Researcher: The target is the transcription modulator YdgT from Gammaproteobacteria, with this sequence: MDQLYMTVQDYLLKFRKISSLESLEKLFDHLNYTLTDDMDIVNMYRAADHRRAELVSGGRLFDVGQVPQSVWRYVQ

The starting binder is this nanobody: EVQLLESGGGEVQPGGSLRLSCAASGFTFSRYIMSWYRQAPGKQREWVSVILNPGVALYAESVKGRFTISRDNAKNTLYLQMSSLRAEDTAVYYCAKEVGDRPGSTDYWGQGTLVTVKP

The predicted pose of the binder on its target:
Amino acid sequence: MDQLYMTVQDYLLKFRKISSLESLEKLFDHLNYTLTDDMDIVNMYRAADHRRAELVSGGRLFDVGQVPQSVWRYVQ
Amino acid sequence: EVQLLESGGGEVQPGGSLRLSCAASGFTFSRYIMSWYRQAPGKQREWVSVILNPGVALYAESVKGRFTISRDNAKNTLYLQMSSLRAEDTAVYYCAKEVGDRPGSTDYWGQGTLVTVKP
């Protein structure tokens, strides 16, 4: 049986089409409203945090799990 | 400043129940994923449960069906209701504000509350 939810990486690719925090939060709010699967929602939240970390780092890209710990201090 | 203060730990017999609380301040509580972790003596800290806004929660397989995470956003408080406790549940339990792309990415932890399940 195929997996019925997207991964953190899958959601990150969606968020990476966006280059501003304002646009990120609009996409986040839309996904938060429309998603119904618990795993999808958790993975989407984690990907949004990852992308927030990239955007506050001047748009620098990190692999999932490789964001430097010092960067997380700047993500609200 | 982010502050997380756990309470409700104590000694309990196997099969017993406890309810842990975590009082949160210094951030907009309702906007963040919150989690419980635990650390048994001599072991690495392990994830127990995570909750988004009310009604969306995930559990480690070892506690599924026995533990229930919940939150009261009006009181800025996170809860863990533990039932059917076993000796292997003995640990210090930590509340966490989740910021990050996977469990354990956060720097925001409480001081912990000890749960002891007597053998």

Modeller: All the structures and binding effects discussed here are computed predictions, not measurements.

Researcher: Numbering sequentially along each chain, what does Y32N/R102N/D107G do in the binder?

Modeller: It is computed to be neutral, so the starting design remains the reference, the best so far. The substitutions remove an aromatic ring from CDR1 and opposite charges from CDR3. The binder has no reliable placement on the target before or after, so there are no contacts to interpret.

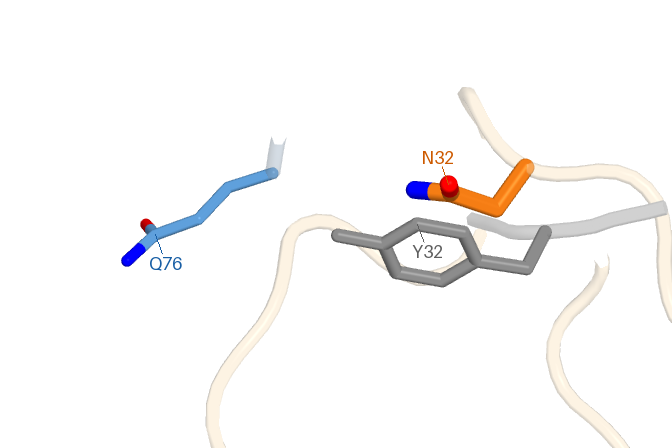
Binder substitution Y32N with target Q76, the old side chain in gray, the new one in orange and the target in blue. These views use one predicted model apiece and draw its polar contacts as dashes; the description keeps to bonds found in a majority of the models.

Researcher: What about R31G/Y32R in CDR1?

Modeller: This pair is predicted to stabilize the complex and becomes the reference. The binder now takes a defined position. Its R32 forms a salt bridge with target D49 and a hydrogen bond to the backbone of target Q76, despite lying near the like-charged target R52. Binder G31 only grazes target F28 and Y45. Arginine plausibly supplies charge pairing that tyrosine cannot, though the two substitutions are not separated here.

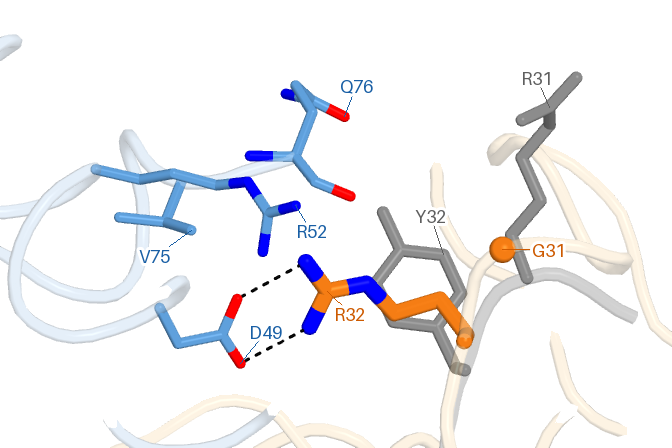
Binder substitutions R31G/Y32R with target D49, R52, V75 and Q76.

Researcher: How does L52I/E98G/S105E compare?

Modeller: It is computed to be unfavorable. In the reference, binder L52 rests against target I41, V42 and Y45, binder E98 brushes target D49, and the backbone of binder S105 hydrogen-bonds to target Q69. The new design cannot be placed reliably, and no single substitution can be blamed.

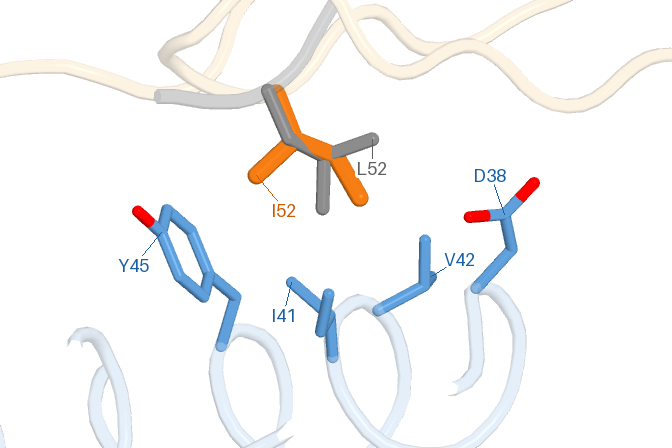
Binder substitution L52I with target D38, I41, V42 and Y45.

Researcher: And L52R/R102E?

Modeller: Predicted stability is about the same, so the reference stays. In CDR2, the new arginine keeps leucine's contacts with target I41 and Y45, loses V42 and hydrogen-bonds to target N32. Its long aliphatic stem may partly stand in for leucine. Binder residue 102 lies against target G65 with either charge.

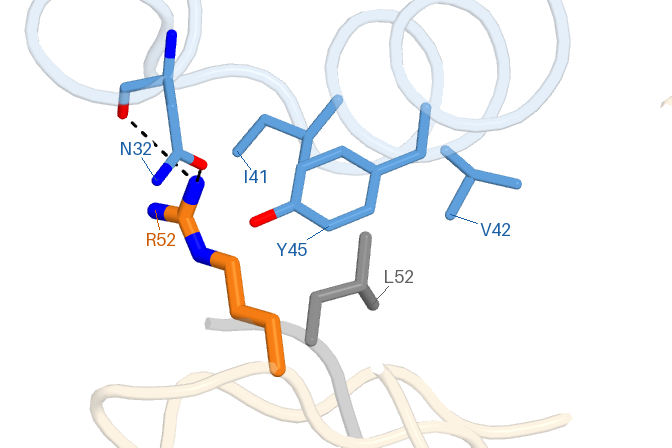
Binder substitution L52R with target N32, I41, V42 and Y45.

Researcher: What happens with R32Q/L58Y/Y108I?

Modeller: The design is predicted to destabilize the complex greatly, and its placement becomes uncertain. Glutamine cannot reproduce the salt bridge from binder R32 to target D49, which may be part of the cost. However, binder L58 also sits against target D38 in the reference, and binder Y108 lightly touches target W72 and R73.

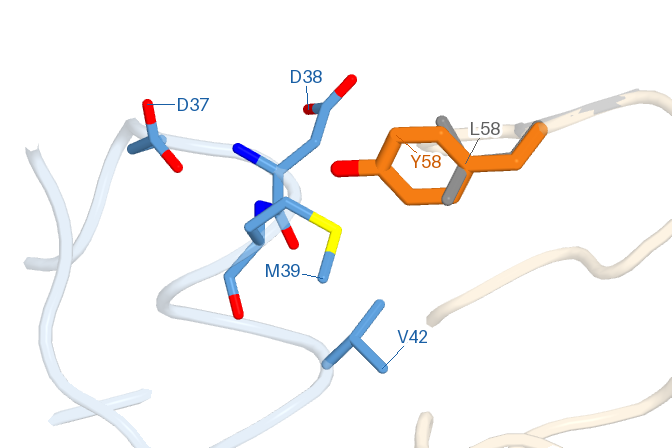
Binder substitution L58Y, overlaid on the reference pose, with target D37, D38, M39 and V42.

Researcher: What does L52I do alone?

Modeller: It is computed to be neutral and is not kept. Isoleucine retains the contact with target V42 but not those with I41 and Y45. This tolerance suggests that the penalty for L52I/E98G/S105E comes from the CDR3 substitutions or from the combination.

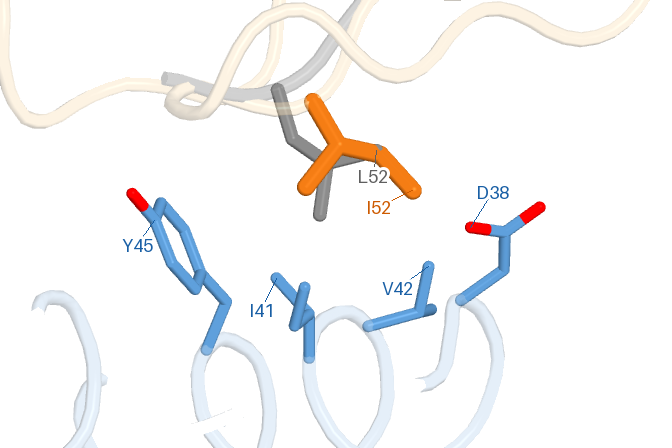
Binder substitution L52I with target D38, I41, V42 and Y45.

Researcher: How about G31A/P54L/Y108W?

Modeller: It leaves predicted stability essentially unchanged, and the reference stands. Binder A31 skims target Y45, binder residue 54 has no persistent contact in either form, and binder W108 is as marginal to target W72 and R73 as the tyrosine. Packing against target Y45 passes from binder L52 to N53, perhaps an even exchange.

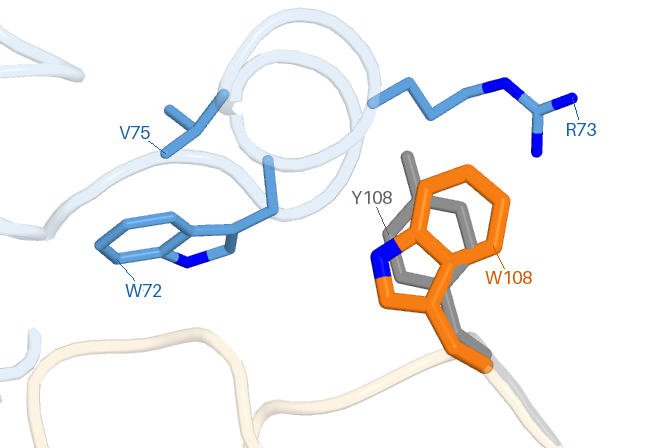
Binder substitution Y108W with target W72, R73 and V75.

Researcher: What is the prediction for I33L/V56E/D101Q?

Modeller: It is computed to be strongly unfavorable, with no dependable binding geometry. In the reference, binder I33 meets target Y45, and binder V56 lies against target D38 and I41. Binder D101 hydrogen-bonds to target H50 and the G65 backbone while nestling against H50, V64 and W72. A glutamate near target D38 could be repelled, and the longer, uncharged glutamine may not fit the aspartate's site, but neither effect is isolated.

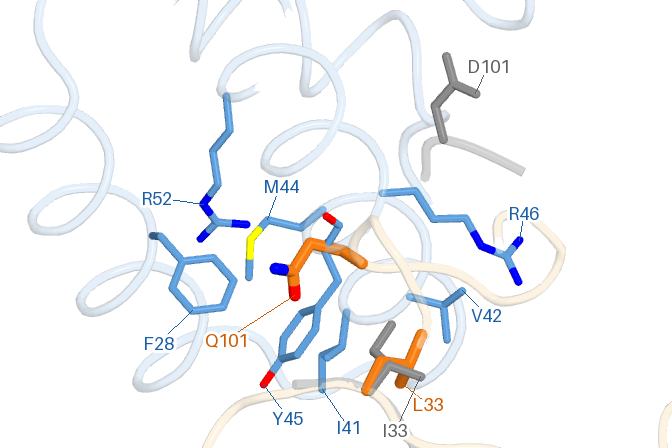
Binder substitutions I33L/D101Q, overlaid on the reference pose, with target F28, I41, V42, M44, Y45, R46 and R52.

Researcher: And L58H/G100Y/D107Y?

Modeller: These are predicted to destabilize the complex severely, leaving the binder's position unresolved. The reference has binder L58 against target D38, with hydrogen bonds from the binder's G100 backbone to target D49 and from binder D107 to target Q69. Glycine may allow a close approach that tyrosine would obstruct, although the other substitutions could contribute.

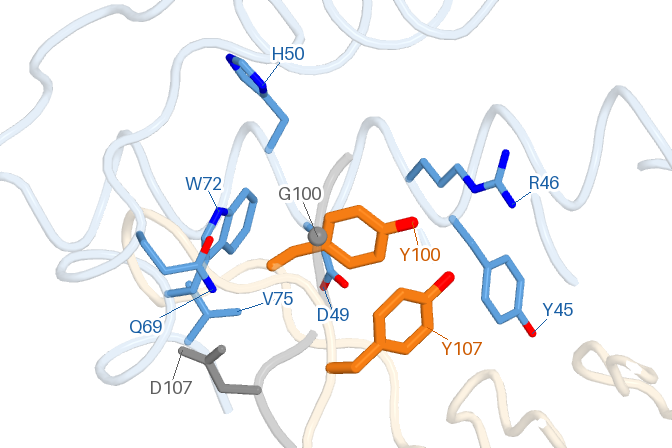
Binder substitutions G100Y/D107Y, overlaid on the reference pose, with target Y45, R46, D49, H50, Q69, W72 and V75.

Researcher: What about R32Y/P54S/T106L, which restores the original tyrosine?

Modeller: The combination is computed to be unfavorable, and the binder again lacks a clear placement. Its P54 and T106 make no lasting target contacts in the reference. Losing the interactions of binder R32 with target D49 and Q76 is therefore the likeliest explanation, though an unproven one.

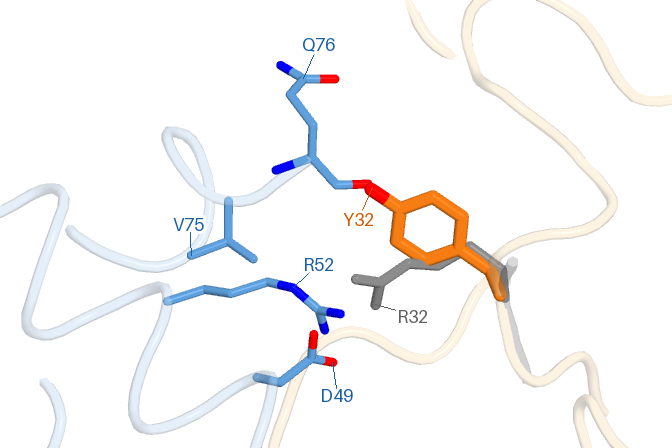
Binder substitution R32Y, overlaid on the reference pose, with target D49, R52, V75 and Q76.

Researcher: How does V99D/S105P/D107L fare in CDR3?

Modeller: It is predicted to destabilize the complex, and no trustworthy arrangement emerges. In the reference, binder V99 leans on target W72 and V75, while binder D107 and the S105 backbone hydrogen-bond to target Q69. Aspartate would bring charge to a hydrophobic patch, and proline restricts the backbone. Either could matter.

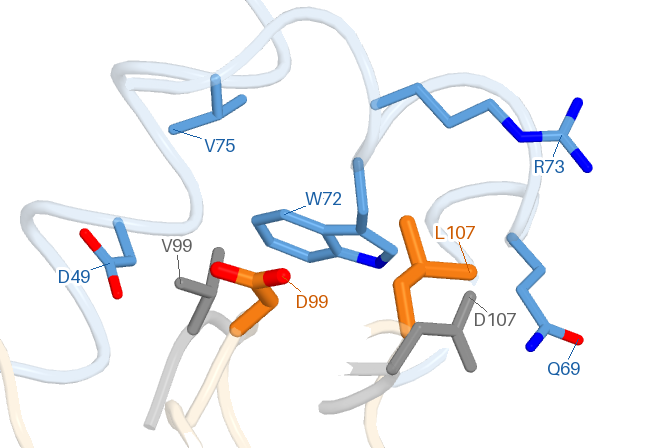
Binder substitutions V99D/D107L with target D49, Q69, W72, R73 and V75.

Researcher: What follows from L52S/E98I/G100K?

Modeller: The result is computed to be highly unfavorable, with geometry too uncertain to assign new contacts. Serine offers little of the hydrophobic surface that binder L52 presents to target I41, V42 and Y45. Binder E98 is only marginally in contact with target D49, whereas the G100 backbone hydrogen-bonds to it. Both designs that replace this glycine fare very poorly, which suggests limited room without proving it.

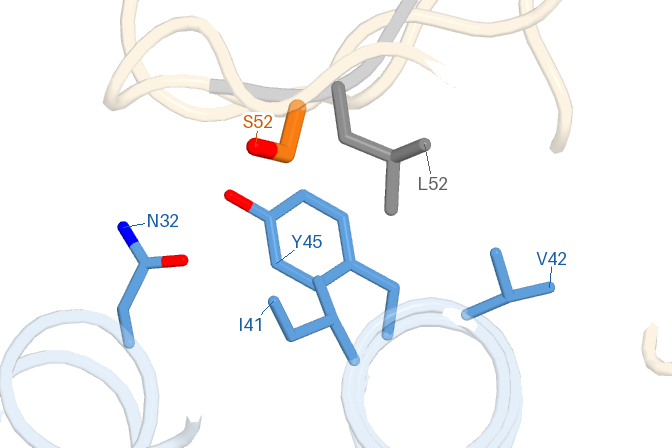
Binder substitution L52S with target N32, I41, V42 and Y45.

Researcher: And G31F alone?

Modeller: Its computed effect is neutral, so glycine stays. Even phenylalanine only brushes target Y45, and the backbone hydrogen bond from binder S105 to target Q69 disappears without an evident net cost. Binder position 31 seems to tolerate very different sizes.

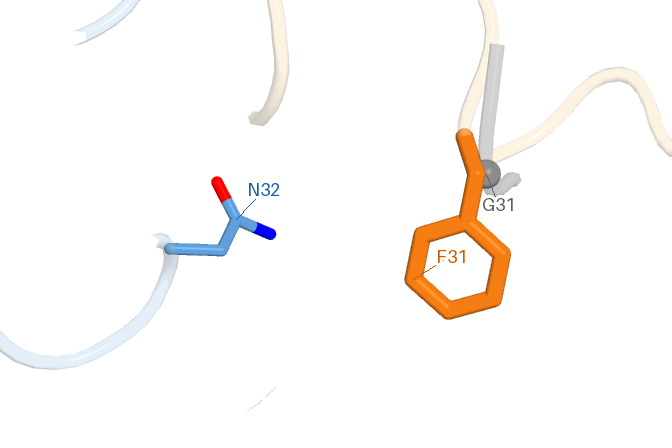
Binder substitution G31F with target N32.

Researcher: What does P103L do in CDR3?

Modeller: It is predicted to stabilize the complex greatly and becomes the reference. Leucine lies against target R46, as proline does, but other contacts shift. Binder R32 switches its salt bridge from target D49 to E25 and settles against target R52. The binder's G100 backbone gains a hydrogen bond to target R46, while binder V99 loses target V75 and binder D101 loses target V64. Removing proline's constraint may let the loop seat better.

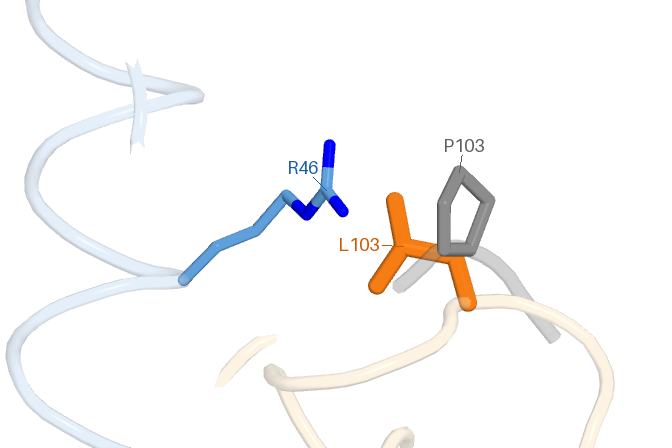
Binder substitution P103L with target R46.

Researcher: How does T28N/V99A/Y108Q compare with that?

Modeller: It is computed to be strongly unfavorable. Binder Y108, which in this reference rests on target W72 and hydrogen-bonds to the W72 and R73 backbones, becomes a glutamine that hardly reaches W72. Binder A99 still meets that tryptophan with a smaller side chain, and binder residue 28 stays at the fringe of target Q76. Binder R32 also loses its salt bridge to target E25 and its packing with R52, and binder D101 loses a hydrogen bond to the target's Q66 backbone. Thinner packing around target W72 may unsettle the wider interface.

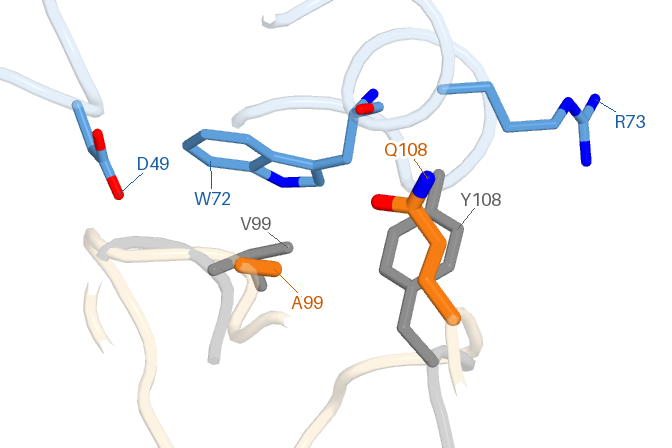
Binder substitutions V99A/Y108Q with target D49, W72 and R73.

Researcher: What about G55R/T106V/D107I?

Modeller: This design is computed to be highly favorable and is the new reference. In CDR2, binder R55 hydrogen-bonds to the backbone of target N32, where glycine has no regular contact. Binder I107 trades aspartate's interactions with target Q69 for packing against W72, and binder V106 gives up threonine's faint contact with Q69. Meanwhile, binder L52 loses target I41, and binder Y108 loses its packing and hydrogen bond with target W72. Hydrophobic cover from isoleucine and the arginine's reach could each outweigh those losses, but their shares are unknown.

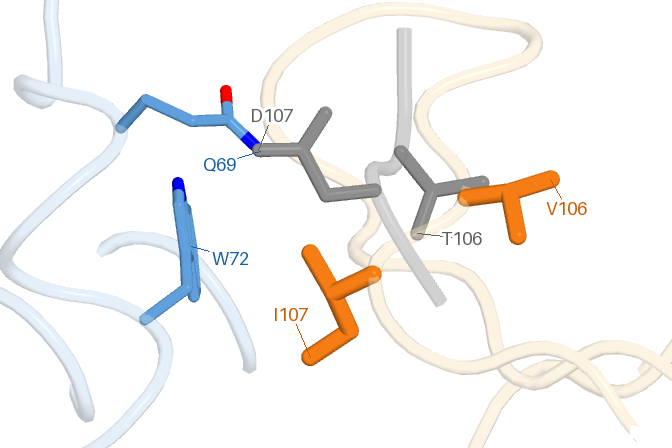
Binder substitutions T106V/D107I with target Q69 and W72.

Researcher: And F27Q in CDR1?

Modeller: It is predicted to destabilize the complex sharply and is not kept. Glutamine makes fuller contact with target Q76 than phenylalanine does, binder L52 regains target I41, and binder R55 adds a hydrogen bond to the backbone of target L35. These gains do not explain the outcome. Phenylalanine may instead support the shape of CDR1.

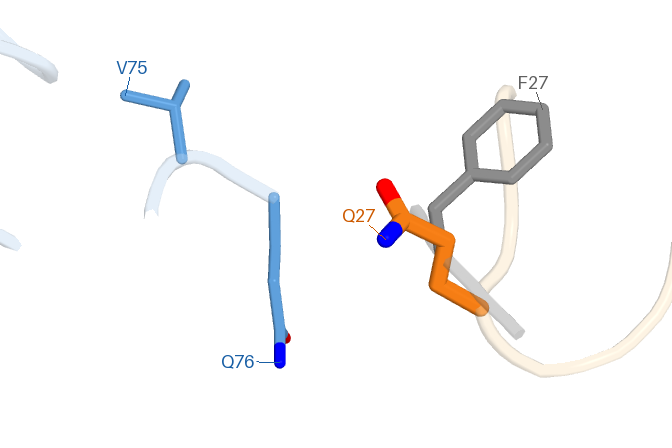
Binder substitution F27Q with target V75 and Q76.

Researcher: Which design is best overall?

Modeller: The one carrying R31G/Y32R/G55R/P103L/T106V/D107I is computed to be far more favorable than the start, with a confidently modelled interface. Its sequence is: EVQLLESGGGEVQPGGSLRLSCAASGFTFSGRIMSWYRQAPGKQREWVSVILNPRVALYAESVKGRFTISRDNAKNTLYLQMSSLRAEDTAVYYCAKEVGDRLGSVIYWGQGTLVTVKP

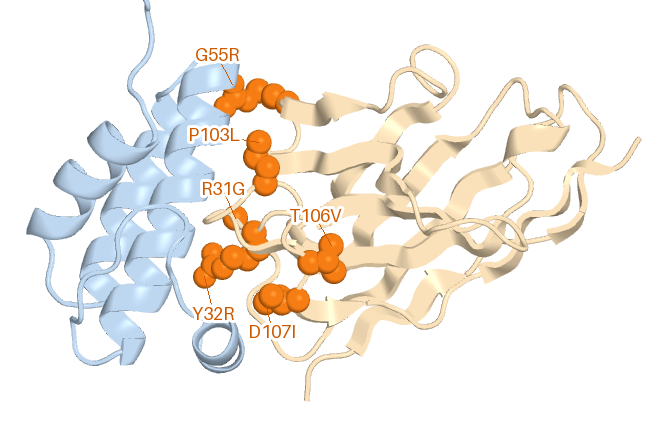
The whole final complex, with the target in pale blue, the binder in pale orange and side chains that differ from the start as orange spheres.

Researcher: What does this target want from a binder?

Modeller: The predictions favor hydrophobic side chains against two helical patches. Binder I33, L52 and V56 cover the region of target I41, V42 and Y45, while binder V99 and I107 cover target W72. Leucine at binder position 103, beside target R46, is the only gain traced to a single substitution.

Around these, they favor specific polar contacts. Arginine at binder position 32 pairs with target E25 and reaches the Q76 backbone, and binder N53 and R55 hydrogen-bond to target N32. Glycine at binder position 100 offers its backbone to target R46 and D49, and aspartate at 101 engages target H50 and the backbone of G65 to V67.

Binder positions 31, 52, 54 and 102 accept some variety. The predictions argue directly against glutamine in place of binder F27, despite that residue's minimal target contact. Less certainly, because the substitutions come in groups, they argue against removing the binder's R32, enlarging G100, placing acidic residues at 56 or 99, or shrinking the side chains around target W72.